# Designing a nanobody against an actinomycete monooxygenase

The target is a monooxygenase from Actinomycetes: MLGLTVRWSLADAADGVEDRLATYVAETSHARFTGMAGLRFKIWRMVRGEWFEGCYVFATDEARAEFERTFTEGADTSPGSQIIGSSPILIEACDIVAVAEGWDGFAATPRC

The starting nanobody, numbered sequentially rather than by an antibody scheme, is: EVQLVESGGGLVQAGGSLRLSCVASGITFDNYDMAWYRQPPGNERDWVATILGGETFYADSVKGRFTVSRDNAKNTLYLQMNSLEPEDTATYYCWDWWYFIWGQGTLVTVSS

In silico complex, binder last:
Amino acid sequence: MLGLTVRWSLADAADGVEDRLATYVAETSHARFTGMAGLRFKIWRMVRGEWFEGCYVFATDEARAEFERTFTEGADTSPGSQIIGSSPILIEACDIVAVAEGWDGFAATPRC
Amino acid sequence: EVQLVESGGGLVQAGGSLRLSCVASGITFDNYDMAWYRQPPGNERDWVATILGGETFYADSVKGRFTVSRDNAKNTLYLQMNSLEPEDTATYYCWDWWYFIWGQGTLVTVSS
């Protein structure tokens, strides 16, 4: 299994949590995962007021399993949990059936 | 070879103060998320404090008495502990959420 999903509920989080999460991702988390060995890519996803999610695609099952084990051990106090004020409601390994890249994704997309 | 090394522990009387240090090596500090944990004798590790992109978070038992801070130029995380109580007796560990590593710990003993 090359995929991992980590989801938090935002239903009971403090006002402004969504902007704090976006800022944390832009200033810290994006750089942390950029170039990470064993990771193919990560997407941060959100529905405001409802949930925040990290979706990972690893290069190997061993990389996914090691990350999942270590993350799960500290999940209650992870950066996401600290910002949101609660633990993840889901930590789930999954298969990556396919990844498709559309025409707009075939060129390098600058990130800052 | 990322390493975390704690120091500054010792014996102190109740009501006293200590400042712990955690020096990171093998990594450049770039707003990495770090935390302090403690393990009381015969108990599991408990979360104490987190520093995360310039924000700080504290366990209820230490709020108002402990202050976490960071000096990125020195790759050092600090924990200022004031108004120490016998219940604060523990081995204190620093933790890094990027590499999922612990330091070796520094013992704090608070006598009544």

All structures and binding effects described here are computed predictions, not laboratory measurements.

1. What does Tyr32Val + Leu52Lys do to the starting nanobody? Predicted binding is weaker, so the starting design remains the template, the design on which new swaps are made. In CDR2, Leu52 rests against the target's Pro79 and Ile83, while Tyr32 in CDR1 has no consistent partner. The variant cannot be placed reliably on the target, perhaps because a charged lysine suits that nonpolar patch poorly.

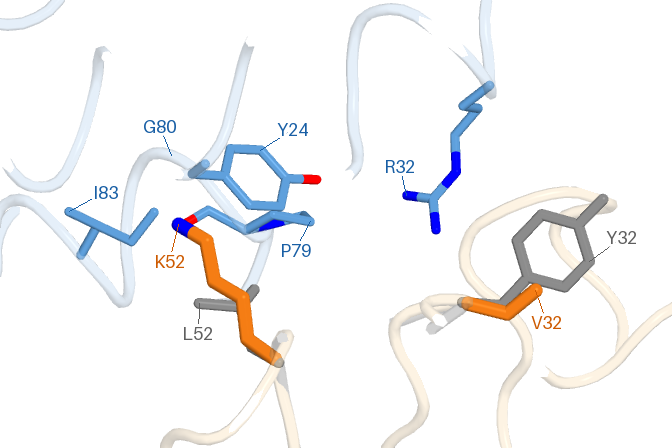
Leu52Lys + Tyr32Val laid onto the template's pose near target Tyr24, Arg32, Pro79 and Ile83, with old side chains gray, new ones orange and target residues blue. Here and below, any dashes link polar atoms that lie close in one sampled model; the text counts only contacts that most of the models share.

2. How does Phe57Asp + Trp97Ser fare? It weakens predicted binding, and the template stays. Phe57 in CDR2 lies against the target's Gln82, and Trp97 in CDR3 covers target Thr77, Ser78 and Pro79. Small polar side chains offer much less surface than these rings, which may be why no dependable binding arrangement emerges.

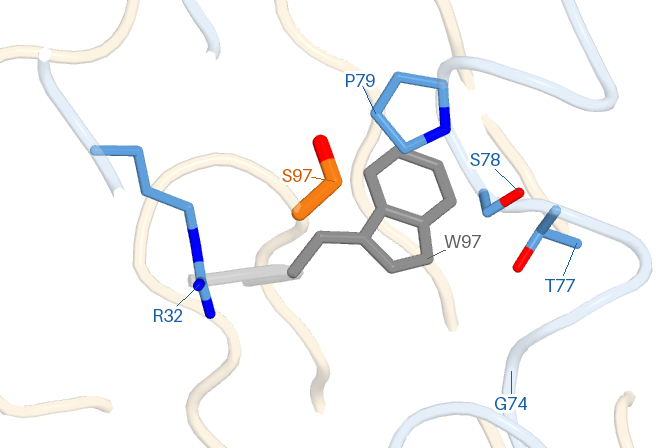
Trp97Ser beside the target's Gly74, Thr77, Ser78 and Pro79.

3. What about Leu52Phe + Phe57Arg, both in CDR2? Predicted binding is weaker, and neither swap is kept. A bulkier residue replaces the leucine facing target Pro79 and Ile83, and a charged one replaces the ring on target Gln82. Crowding or charge could be responsible, but the modelled complex is too uncertain to say.

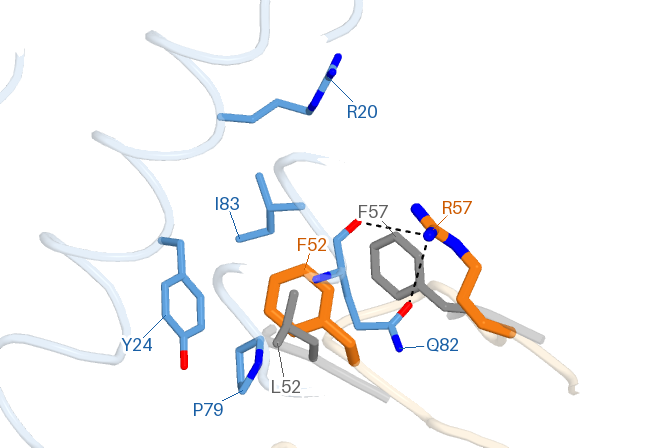
Leu52Phe + Phe57Arg near the target's Pro79, Gln82 and Ile83.

4. What comes of Asp33Gly + Phe100Leu? Predicted binding is about the same, so the template stands. In CDR1, Gly33 gives up aspartate's hydrogen bond to target Tyr24 and its packing on Tyr24 and Pro79. In CDR3, Leu100 keeps target Thr70 but loses Phe67 and Phe71. New contacts may compensate: the nanobody's Tyr32 meets target Thr28, and its Trp98 meets target Ala31.

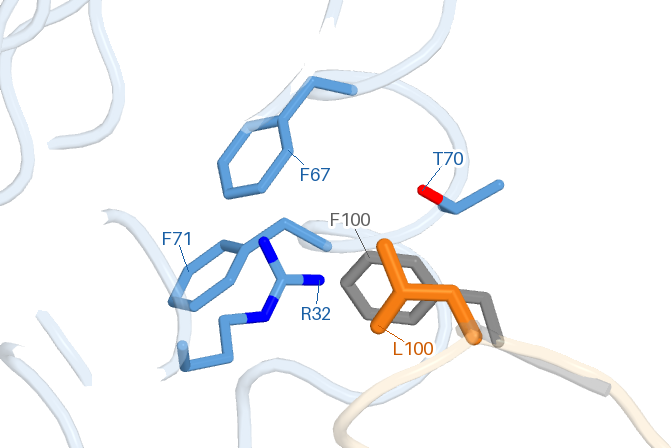
Phe100Leu with the target's Phe67, Thr70 and Phe71.

5. How does CDR2 respond to Thr50Ser + Leu52Ala? Predicted binding becomes much stronger, and this variant is the new template. Where Thr50 only grazes the target's Gln82, Ser50 hydrogen-bonds to it. Ala52 keeps target Pro79 and releases Ile83, which the nanobody's Phe57 picks up, while its Trp95 reaches target Thr70. Smaller side chains may let the surfaces settle together, though the gain cannot be assigned to either swap alone.

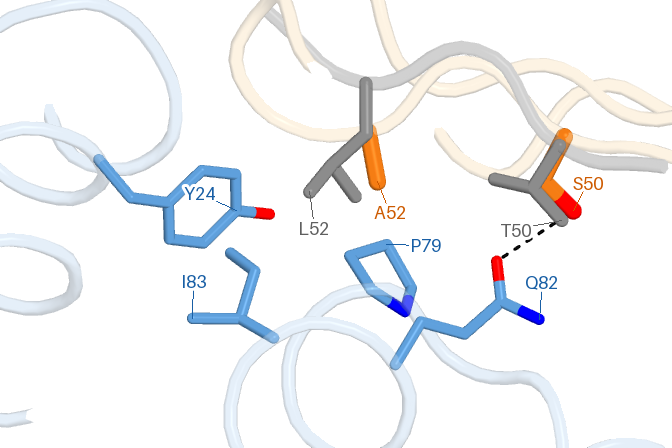
Thr50Ser + Leu52Ala facing the target's Tyr24, Pro79, Gln82 and Ile83.

6. What happens with Glu55Asp + Trp98Asp? The pair is dropped, as predicted binding is much weaker. Asp55 in CDR2 preserves glutamate's salt bridge to target Arg20. In CDR3, Trp98 lies across target Ala31 and Arg32, whereas Asp98 loses Ala31 and adds a salt bridge to Arg32. The contacts alone hardly explain so large a drop, although exposed charge pairs often earn little because they compete with water.

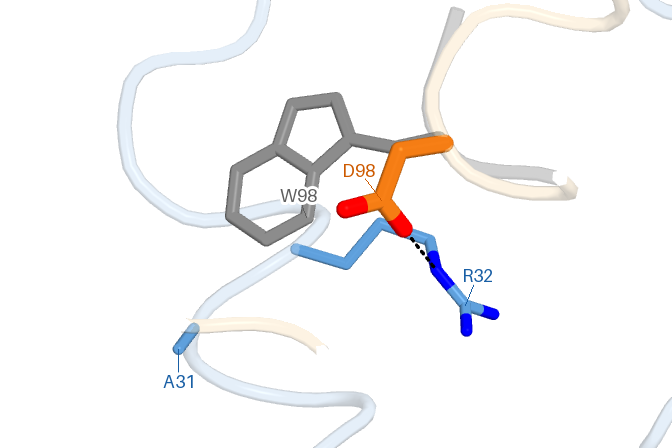
Trp98Asp next to the target's Ala31 and Arg32.

7. Where does Ala52Val + Phe57Pro lead? To much weaker predicted binding, with the template unchanged. Ala52 sits on target Pro79 and Phe57 on target Gln82 and Ile83, but their replacements cannot be located with confidence. Branched valine may need more room than alanine, while proline removes the aromatic ring and could distort the CDR2 backbone.

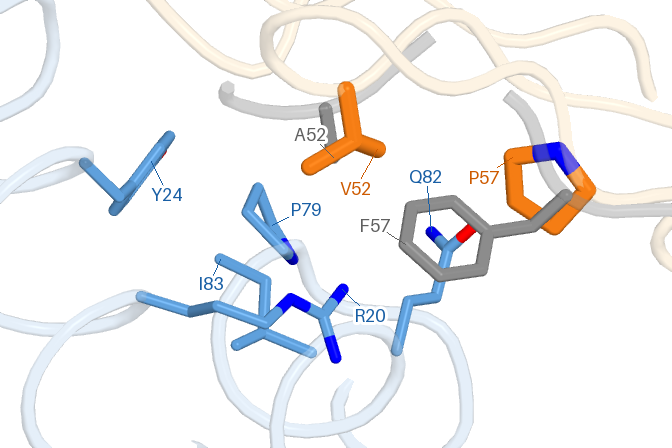
Ala52Val + Phe57Pro with the target's Pro79, Gln82 and Ile83.

8. What is the effect of Ser50Ala + Gly53Ser? Binding is predicted to be much weaker, and both swaps are discarded. Alanine lacks the hydroxyl that Ser50 offers target Gln82. Gly53 in CDR2 just brushes target Tyr24 and Thr28, and a side chain there might crowd them or strain the loop. Without a trustworthy complex, both explanations are tentative.

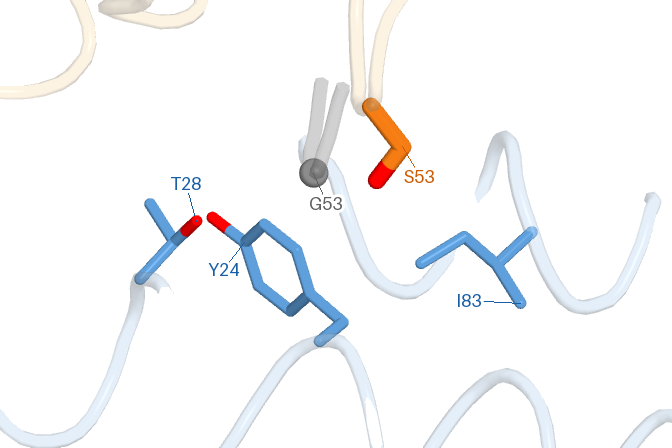
Gly53Ser near the target's Tyr24, Thr28 and Ile83.

9. How does Gly53Ser + Trp97Gly turn out? Predicted binding is much weaker, leaving the template in place. Trp97 now spans the target's Phe71, Gly74, Ser78 and Pro79, a surface that glycine cannot cover. That loss could explain why the variant finds no clear position, but Gly53Ser, shared with round 8, may also contribute.

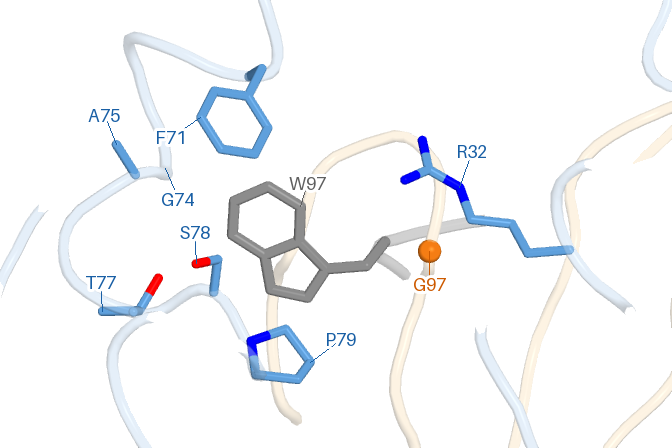
Trp97Gly among the target's Phe71, Gly74, Ser78 and Pro79.

10. What does Phe29Ser + Phe100His bring? Stronger predicted binding, and both swaps enter the template. In CDR1, Phe29 has no lasting target contact, and Ser29 only skims target Arg32. His100 holds target Thr70 but gives up phenylalanine's contact with Phe67. Elsewhere, the nanobody's Trp98 gains target Phe33 and its Trp95 loses target Thr70. These exchanges do not clearly account for the improvement.

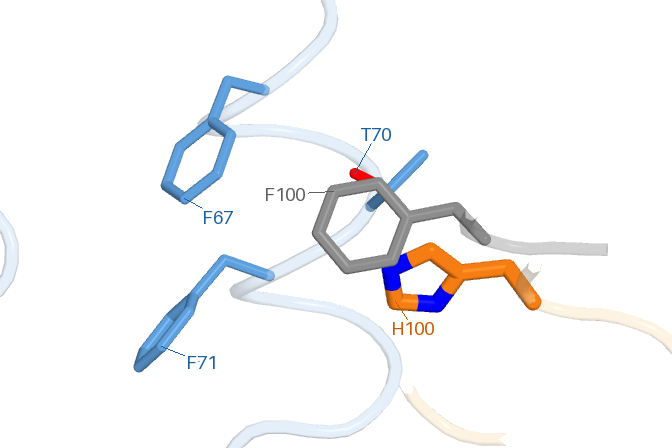
Phe100His beside the target's Phe67, Thr70 and Phe71.

11. What follows from Phe57Asn + His100Tyr? Predicted binding turns much weaker, so the round 10 template remains. Asparagine is probably a poor substitute for a ring lying on target Gln82 and Ile83, and tyrosine may be too long for histidine's place at target Thr70. The variant's placement is too doubtful to reveal new contacts.

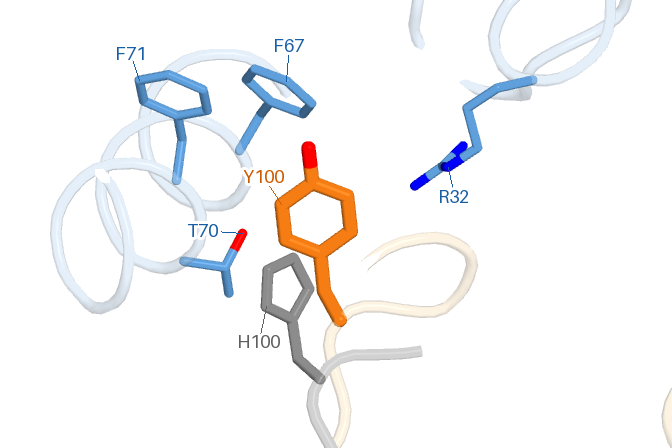
His100Tyr with the target's Arg32, Phe67, Thr70 and Phe71.

12. How do the aromatic swaps Phe57Tyr + Trp97Phe perform? They make predicted binding much weaker and are not kept. Tyrosine adds a hydroxyl to the ring facing target Gln82 and Ile83, while phenylalanine shrinks the one covering target Phe71, Gly74, Ser78 and Pro79. No reliable complex results, suggesting that at least one position needs a particular shape as well as aromatic character.

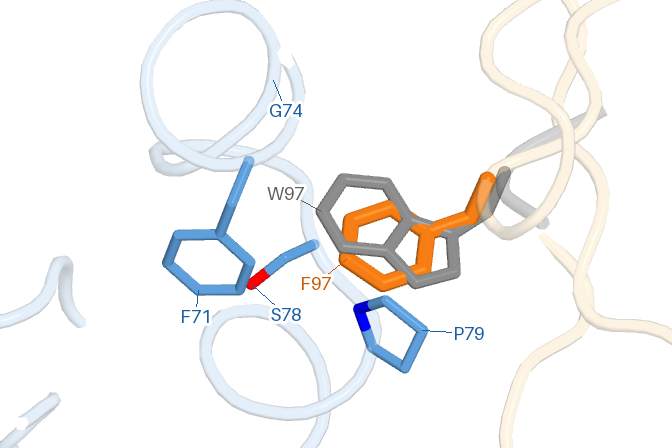
Trp97Phe against the target's Phe71, Gly74, Ser78 and Pro79.

13. What about Tyr32Phe + Gly53Arg? Predicted binding is much weaker, and the template holds. Neither ring at nanobody position 32 engages the target consistently. Arg53 goes well beyond glycine's light touch, lying against target Tyr24 and Glu27 and forming a salt bridge with the latter. Added contacts do not explain a loss, but the loop may depend on glycine's backbone freedom, which would also fit rounds 8 and 9.

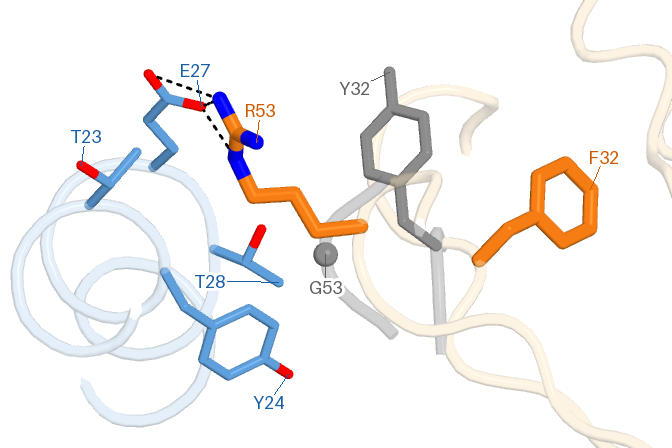
Tyr32Phe + Gly53Arg near the target's Tyr24, Glu27 and Thr28.

14. How does Ser29Tyr + Phe57Glu compare with the template? Its predicted binding is much weaker, so it is set aside. Tyrosine adds bulk where serine lightly meets target Arg32, and glutamate puts a charge where phenylalanine covers target Gln82 and Ile83. A charge beside nonpolar Ile83 is a plausible cost, though the variant has no convincing placement to confirm it.

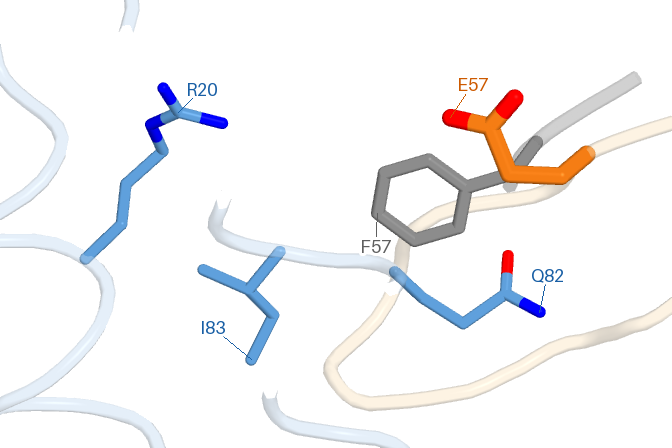
Phe57Glu with the target's Arg20, Gln82 and Ile83.

15. What results from Asp33Tyr + Ser50Val? Much weaker predicted binding, and no change of template. Tyr33 keeps target Tyr24 and Pro79 and adds Thr28, but loses aspartate's hydrogen bond to Tyr24. Val50 presses on target Thr77 and Gln82, whereas Ser50 in this template only grazes Gln82. The nanobody shifts, perhaps to accommodate the bulk. Its Trp47, Ala52 and Phe57 lose target Gln82, Pro79 and Ile83 respectively, and its Asp46 approaches the similarly charged target Asp76.

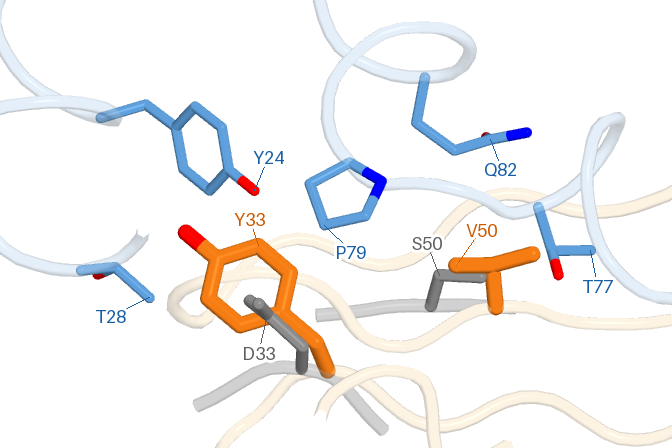
Asp33Tyr + Ser50Val among the target's Tyr24, Thr28, Thr77, Pro79 and Gln82.

16. What does Tyr99Leu + His100Glu do in CDR3? Predicted binding comes out much weaker, and the pair is dropped. Leu99 loses tyrosine's faint contact with target Arg32, while Glu100 keeps target Thr70 and forms a salt bridge to Arg32. The nanobody's Trp97 gains target Thr77 and a backbone hydrogen bond to Arg32 but loses Phe71, and its Trp98 trades target Phe33 for Thr28. The lost aromatic packing may outweigh the polar gains.

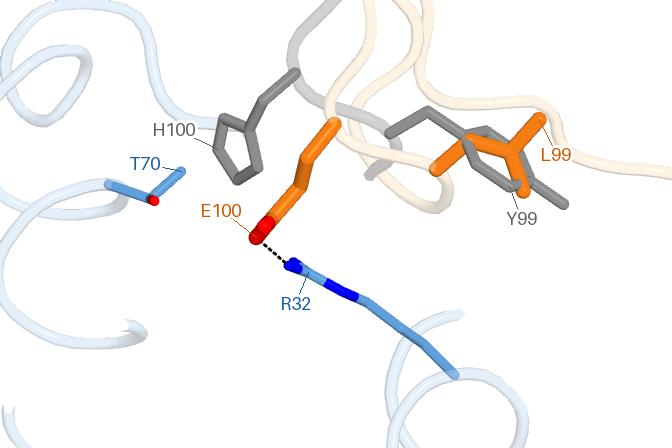
Tyr99Leu + His100Glu beside the target's Arg32 and Thr70.

17. How does Ser50Leu + Trp98Thr fare? Predicted binding is stronger, making this the new template. Leu50 replaces serine's marginal touch with packing on target Pro79 and Gln82. Thr98 retains tryptophan's contacts with target Arg32 and Phe33 and adds a hydrogen bond to Arg32. The backbone of the nanobody's Asn31 also bonds to that arginine, its Asp33 trades target Pro79 for Arg32, and its Ala52 meets target Tyr24. Either swap, or both, could be improving the fit.

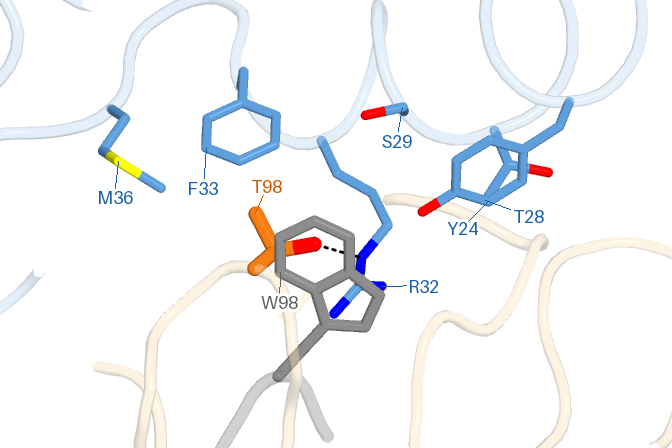
Trp98Thr with the target's Thr28, Arg32, Phe33 and Met36.

18. What happens with Leu50Val + Phe57Thr? Predicted binding is much weaker, so the round 17 template stays. Val50 keeps target Gln82 but touches Thr77 instead of Pro79. Thr57 hydrogen-bonds to Gln82 in place of the ring's packing on target Gln82 and Ile83. The nanobody's Asp33 gains target Pro79 and a salt bridge to Arg32, and its Glu55 reaches target Gln82, but its Asn31 lets go of target Glu27, Thr28 and Arg32. The gains apparently fail to cover the losses.

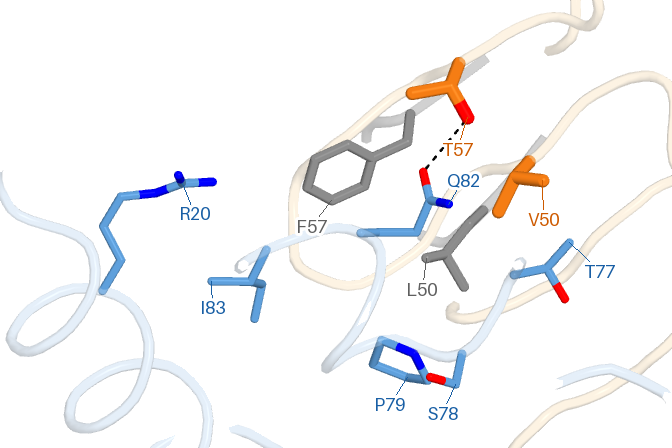
Leu50Val + Phe57Thr facing the target's Thr77, Pro79, Gln82 and Ile83.

19. Where does Ile27Leu + Asp96Gly lead? Binding is predicted to be much weaker, and neither swap is kept. In CDR1, Leu27 loses isoleucine's slight touch on target Arg32, and in CDR3, Gly96 removes a salt bridge to the same residue. The nanobody's Asn31 and Asp33 also lose that arginine, with Asp33 returning to target Pro79, and its Ala52 leaves target Tyr24. Asp96 may hold the arginine in position for its other partners.

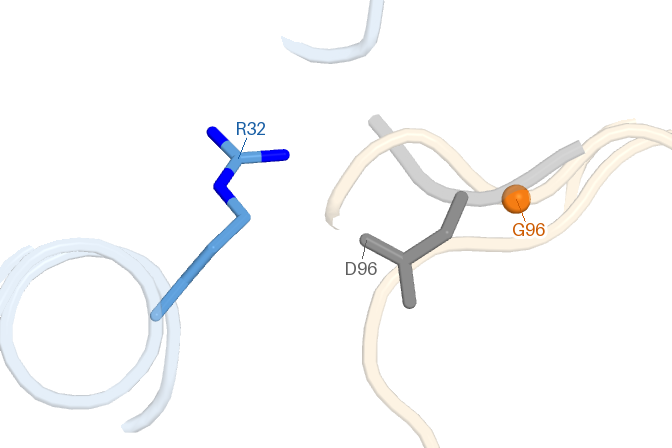
Asp96Gly next to the target's Arg32.

The best design overall is the round 17 template, with much stronger predicted binding than the start. It carries Phe29Ser + Thr50Leu + Leu52Ala + Trp98Thr + Phe100His: EVQLVESGGGLVQAGGSLRLSCVASGITSDNYDMAWYRQPPGNERDWVALIAGGETFYADSVKGRFTVSRDNAKNTLYLQMNSLEPEDTATYYCWDWTYHIWGQGTLVTVSS

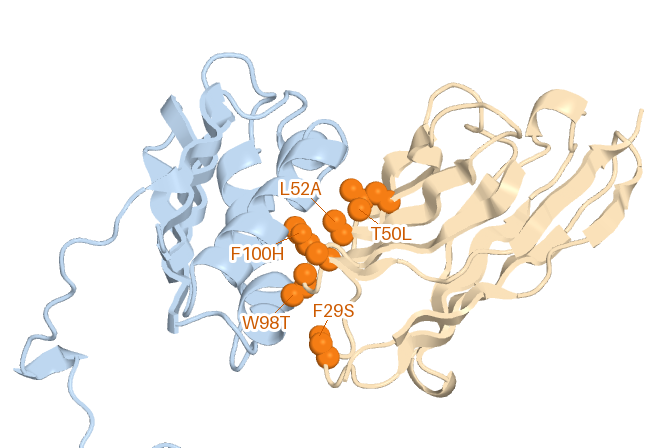
The whole final complex, with the target pale blue, the nanobody pale orange and side chains that differ from the start as orange spheres.

What does this target want from a binder? Every swap comes paired with another, so preferences at single positions are inferences. The predictions most consistently favor keeping the nanobody's Phe57 on target Gln82 and Ile83, and its Trp97 across target Phe71, Gly74 and Thr77 to Pro79. Every variant that replaces either ring, even with another aromatic, has weaker predicted binding.

In CDR2, the predictions favor a small alanine at 52 and glycine at 53. Position 50 accepts serine or leucine, with leucine reaching target Pro79, while both valine variants fare poorly. Supporting contacts run from the nanobody's Glu55 to target Arg20, from its framework Tyr37 and Trp47 to target Thr77, and from its Asp33 to target Tyr24, though round 4 suggests that the last is dispensable.

Around the target's Arg32, the favored arrangement is a polar network: an acidic Asp96, a hydrogen-bonding Thr98, and further bonds from the nanobody's Asn31 and Tyr99. At nanobody position 100, histidine combines a hydrogen bond to target Thr70 with packing on Phe67 and Phe71.

The predictions argue against bulk at nanobody positions 52 and 53, and against giving up a good fit for a new charge pair. Asp98, Arg53 and Glu100 each give the nanobody a new salt bridge, yet each belongs to a variant with much weaker predicted binding.